Interviewer: The target is a nonstructural protein from Microviridae sp., with the sequence MQKVICSVRDITANVYSNPFTSQNVQTAMRDFAHACRDEASQLFKNPEDFQLFQLGTFDDDLGVIVGSEPKLVANATQFSLSKGE

The starting antibody Fv, numbered sequentially along its heavy (H:) and light (L:) chains, is VH: DVQLQESGPSLVKPSQTLSLTCSVTGDSNEDDFWSWIRKFPGNRLEYMGYVEYDGETYYNPSLKSRISITRDTSKNQYYLDLNSVTTEDTATYYCANFQLEYWGQGTLVTVSA VL: DIVLTQSPATLSVTPGNSVSLSCRASQSIYTSLHWYQQKSHESPRLLIKYDSDRASGIPSRFRGRGRGTRFRLSINSVETEDFGMYFCQQSGLQPATFGGGTKLEIK

Designer: All structures and binding effects here are model predictions, not experimental findings.

Interviewer: With H:E56N/L:Y30R, would the complex be more or less stable?

Designer: More stable, by prediction, so this becomes the template, the design that edits build on. In CDR-L1, L:R30 keeps the tyrosine's contact with target I11 and adds a hydrogen bond to the target's E48 backbone. In CDR-H2, either residue at H:56 only grazes target R37. The arginine looks the likelier contributor, but the edits come together.

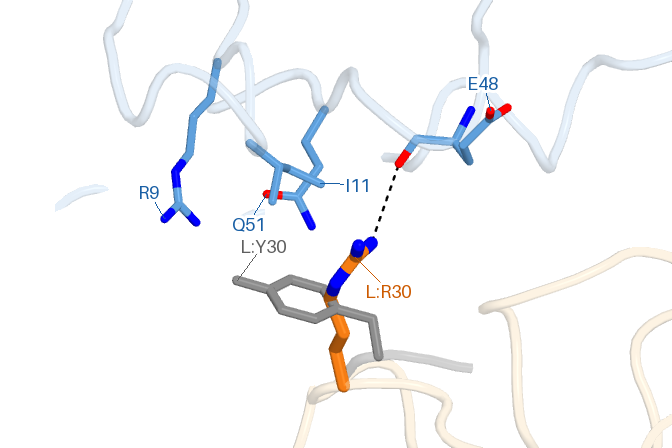
L:Y30R near target R9, I11, E48 and Q51, with the old side chain gray, the new one orange and target residues blue. Only one of the repeated predictions is pictured each time, with dashes for its possible hydrogen bonds; some don't hold up in repeat predictions, and the text doesn't count them.

Interviewer: True or false: L:G92N would favor binding.

Designer: True, as modelled, and it is kept. This CDR-L3 position bonds to target T77 through its backbone either way. Nearby, L:L93 now meets T77, and L:R30 trades target I11 for a bond to N75, though H:Y50 loses its bond to R37. Replacing flexible glycine may steady the loop.

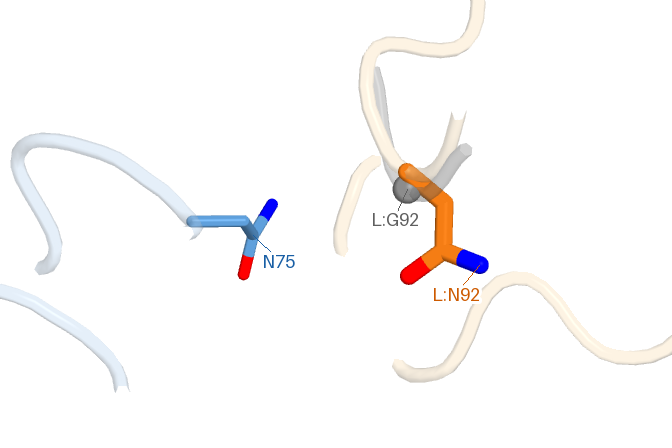
L:G92N beside target N75.

Interviewer: Is H:G55Y/H:T57N expected to increase affinity?

Designer: No real change is expected, and the template stays. Neither residue at H:55 has lasting contact with the target, and H:N57 gives up only the threonine's faint brush with target K83 and G84. This part of CDR-H2 seems peripheral.

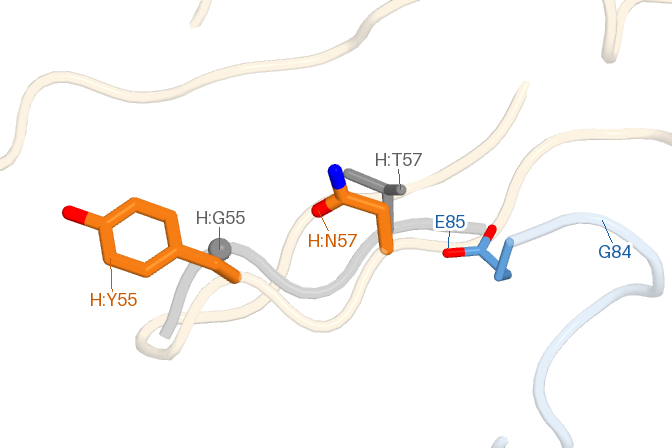
H:G55Y/H:T57N with target G84 and E85.

Interviewer: Does L:R30W/L:Y50S damage binding?

Designer: It does; predicted binding suffers, and we drop the pair. Tryptophan rests against target I11 but lacks the arginine's bonds to E48 and N75. Serine in CDR-L2 still touches target L72 but loses the tyrosine's bond to the V73 backbone. Either loss could matter.

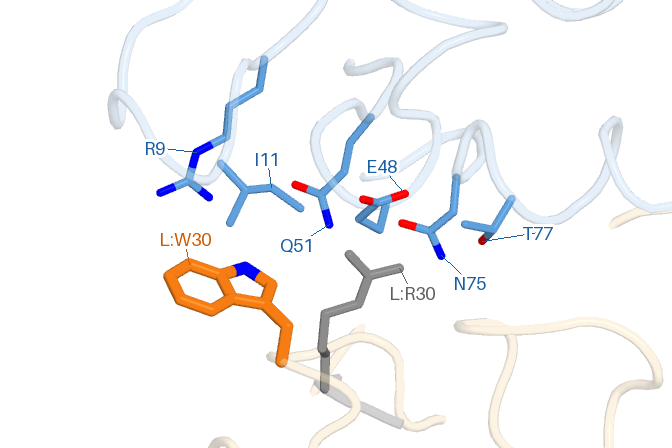
L:R30W among target R9, I11, E48, Q51, N75 and T77.

Interviewer: Is H:F98H/L:S32H an upgrade?

Designer: No, it's a large predicted downgrade, and is discarded. In the template, H:F98 of CDR-H3 nestles against target M29, Q78 and F79, while L:S32 of CDR-L1 bonds to N75. The edited antibody cannot be placed reliably, so new contacts are unknown. Polar histidine may suit that largely hydrophobic patch poorly.

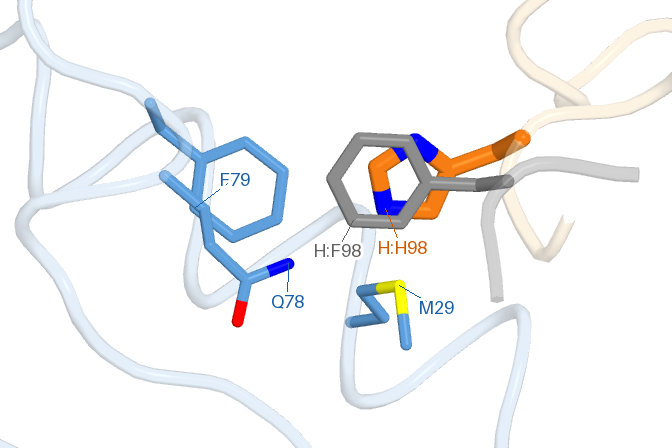
H:F98H with target M29, Q78 and F79.

Interviewer: Does L:S32Y/L:Q94L reduce binding?

Designer: No, it increases predicted binding and gives a new template. L:Y32 replaces serine's bond to target N75 with packing there, and reaches Q51 with a hydrogen bond. In CDR-L3, glutamine lay against target Q78; L:L94 meets hydrophobic F79 and L81, and its backbone pairs with those of S80 and S82. Together these apparently outweigh L:R30 losing its bonds to E48 and N75.

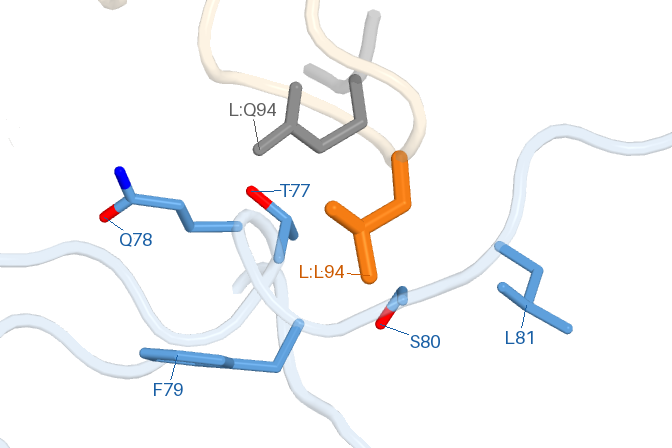
L:Q94L along target T77 to L81.

Interviewer: Would H:D31Y/L:Y32A make the complex more or less stable?

Designer: Much less stable in the model, so the template stands. H:D31 in CDR-H1 has a salt bridge to target R30 and a hydrogen bond to T27; neutral tyrosine keeps only the contact with Q26. Alanine at L:32 is too short to bond to target Q51 and scarcely reaches N75.

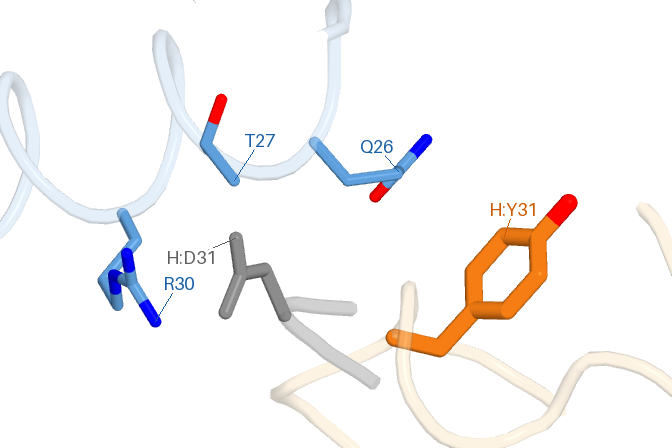
H:D31Y facing target Q26, T27 and R30.

Interviewer: True or false: H:D31E/H:F98R would favor binding.

Designer: False; it is predicted to disfavor binding strongly and is rejected. No trustworthy binding arrangement emerges. Glutamate preserves the charge that pairs with target R30, albeit with longer reach, whereas arginine brings charge to the phenylalanine's site by target M29 and F79. I suspect the arginine, without being able to separate them.

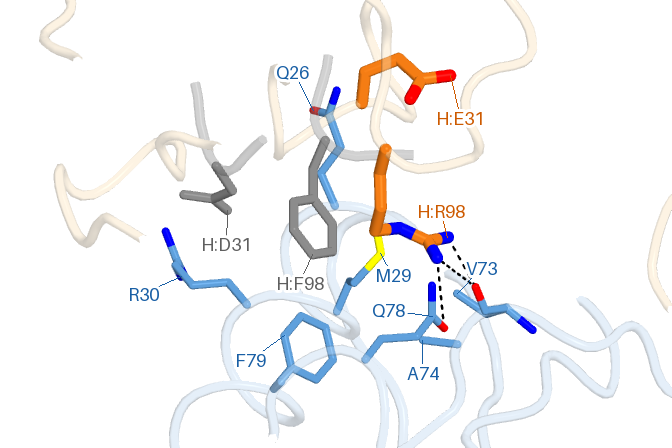
H:D31E/H:F98R with target Q26, M29, R30, Q78 and F79.

Interviewer: Should H:E52D/H:N56I raise affinity?

Designer: No; about the same affinity is expected, so we keep the template. In CDR-H2, the shorter aspartate loses glutamate's bond to target H34 but retains the salt bridge to R37, while H:D54 gains one to target R30. Isoleucine, like asparagine, only skims R37. Charge seems more important than length at H:52.

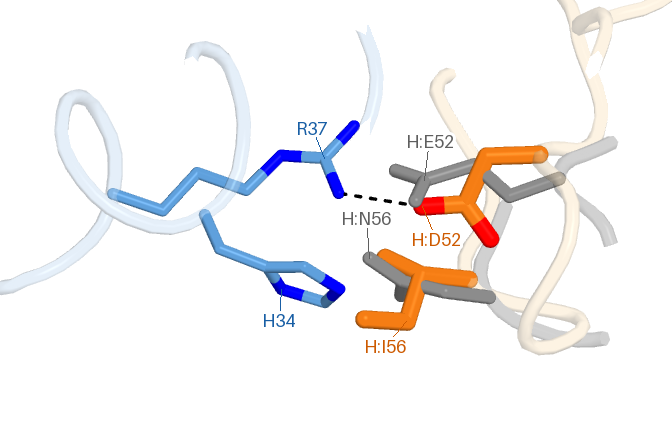
H:E52D/H:N56I near target H34 and R37.

Interviewer: Assess whether H:D54L/H:F98Y damages binding.

Designer: It does; modelled binding suffers badly, and neither edit stays. The complex is too uncertain for reading contacts. H:D54 hardly meets target H34 in the template, whereas H:F98 is well engaged with M29, Q78 and F79. Every design replacing that phenylalanine has fared this way, suggesting even an added hydroxyl fits poorly, though each carries another edit.

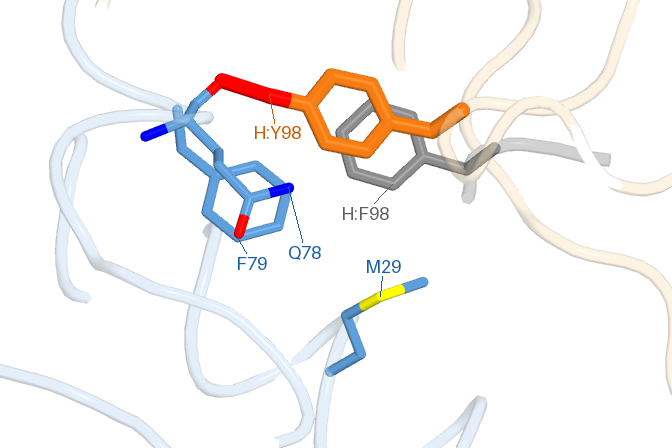
H:F98Y with target M29, Q78 and F79.

Interviewer: Is L:Y50L an upgrade over the template?

Designer: No, it's a steep predicted downgrade, so tyrosine remains. It covers target L72 and V73 and bonds to N75; leucine retains only L72. Farther away, H:D31 loosens against target Q26 and T27. Like serine, leucine lacks the broad ring and far-reaching hydroxyl that this strand appears to favor.

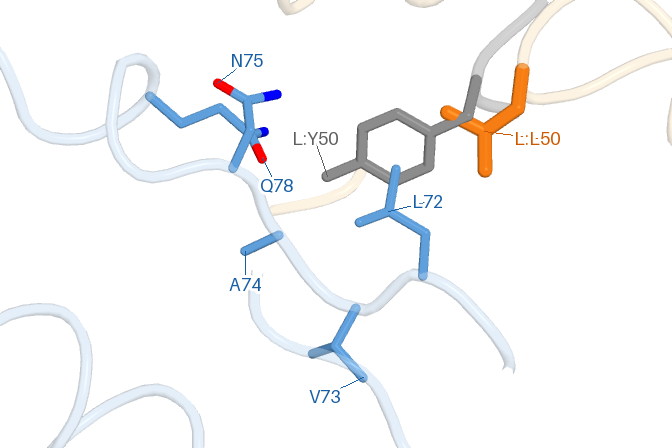
L:Y50L along target L72 to N75, with Q78.

Interviewer: Does H:N29L/H:F33Y reduce binding?

Designer: Yes, the prediction is weaker binding, and we pass on it. Both sit in CDR-H1. Asparagine bonds to target N24 and Q26, which leucine's side chain cannot do, and that contact disappears. H:Y33 keeps the phenylalanine's contacts with target R30 and A33 and adds F79, but H:D31 loses packing. The lost polar contacts may be responsible.

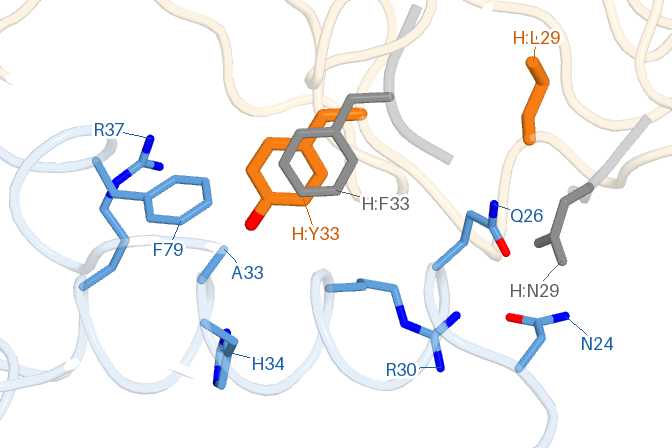
H:N29L/H:F33Y with target N24, Q26, R30, A33 and F79.

Interviewer: With H:N29D/L:S91R, is the complex more or less stable?

Designer: It is computed to be more stable, and becomes the template. H:D29 still bonds to target N24 and lies against Q26, though without bonding to it. In CDR-L3, L:R91 keeps serine's backbone bond to target N75 but loses its Q78 contact. Those changes don't explain the gain. Elsewhere, H:Y50 and H:N56 gain bonds to the target backbone at S80 and G84 respectively, which may help.

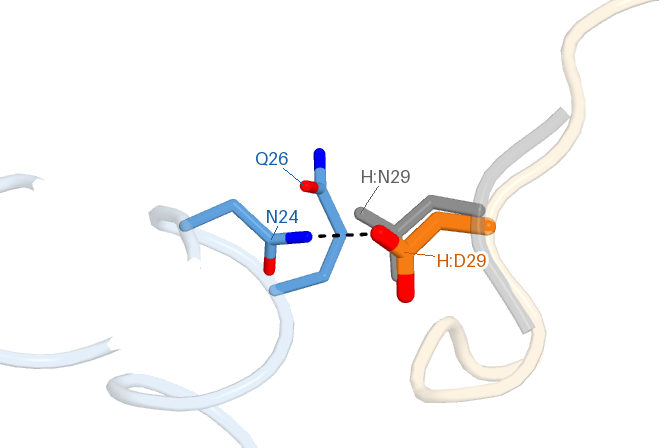
H:N29D beside target N24 and Q26.

Interviewer: True or false: H:Y53L/L:R91Y would favor binding.

Designer: False; predicted binding falls sharply, and the template holds. In CDR-H2, H:Y53 lies against target R30, as aromatic rings often do with arginine, while leucine hardly reaches it. L:Y91 exchanges the bond to target N75 for bonds and packing at Q78. H:D29 also lets go of N24 and Q26, so the new contacts seem to come with a costly rearrangement.

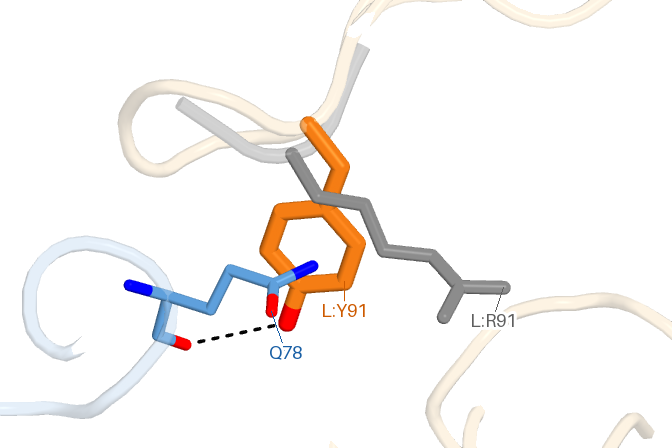
L:R91Y beside target Q78.

Interviewer: Is L:R30Y expected to increase affinity?

Designer: No; a decrease is expected, so arginine stays. It leans on target E48 and bonds to its backbone, whereas tyrosine only brushes R9, I11 and Q51. This lone reversal supports arginine's part in the earlier gain. With tryptophan also missing E48, a long, positive hydrogen-bond donor seems to suit the site.

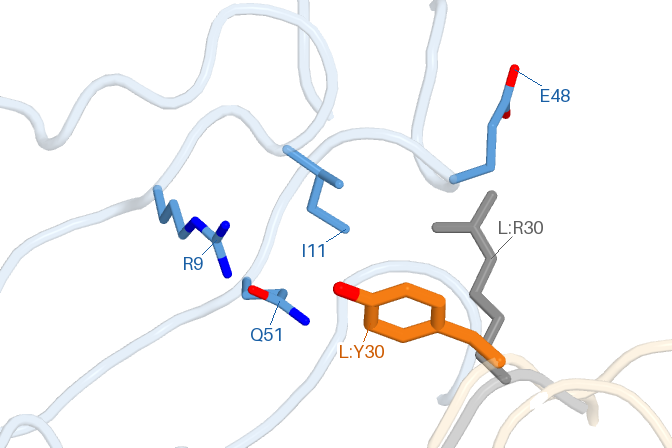
L:R30Y among target R9, I11, E48 and Q51.

Interviewer: Does H:D29L/H:E52R damage binding?

Designer: It does, severely in the prediction, and is set aside. Leucine at H:29 again loses target N24 and Q26. H:R52 replaces a salt bridge with a positive charge close to target R37, which probably repels it. H:D31 also loses its hold on Q26 and T27.

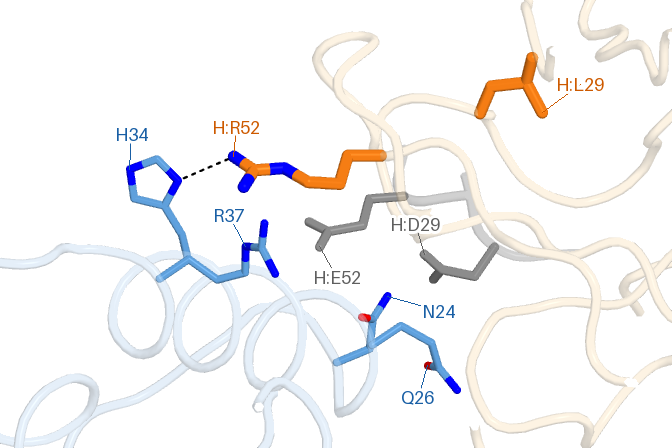
H:D29L/H:E52R with target N24, Q26, H34 and R37.

Interviewer: Which design is best overall?

Designer: The one carrying H:N29D/H:E56N and L:Y30R/L:S32Y/L:S91R/L:G92N/L:Q94L. Its predicted binding is far better than the start's, with a confidently modelled interface. Its sequence is VH: DVQLQESGPSLVKPSQTLSLTCSVTGDSDEDDFWSWIRKFPGNRLEYMGYVEYDGNTYYNPSLKSRISITRDTSKNQYYLDLNSVTTEDTATYYCANFQLEYWGQGTLVTVSA VL: DIVLTQSPATLSVTPGNSVSLSCRASQSIRTYLHWYQQKSHESPRLLIKYDSDRASGIPSRFRGRGRGTRFRLSINSVETEDFGMYFCQQRNLLPATFGGGTKLEIK

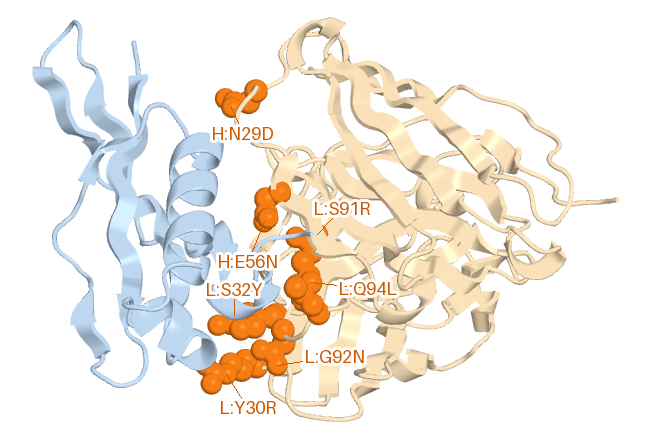
The whole final complex, with the target pale blue, the binder pale orange and side chains differing from the start as orange spheres.

Interviewer: What does this target want from a binder?

Designer: The predictions favor phenylalanine at H:98 against target M29, Q78 and F79, and tyrosine at L:50 along L72 to N75. Facing the target's helix, they favor acids at H:31 and H:52 for R30 and R37, aromatics at H:33 and H:53, and a small polar residue at H:29 for N24 and Q26.

On the light chain, they favor L:R30 for target E48, L:Y32 for Q51 and N75, L:R91 and L:N92 with backbone bonds to N75 and T77, and hydrophobic L:L94 by F79. H:55 to H:57 appear tolerant.

They argue against positive charge facing target R37, polar groups at H:98, leucine at H:29, aromatics at L:30, and smaller side chains at L:32 or L:50. Only the preferences at L:30, L:50 and L:92 rest on single edits; the rest are inferred from pairs and contacts.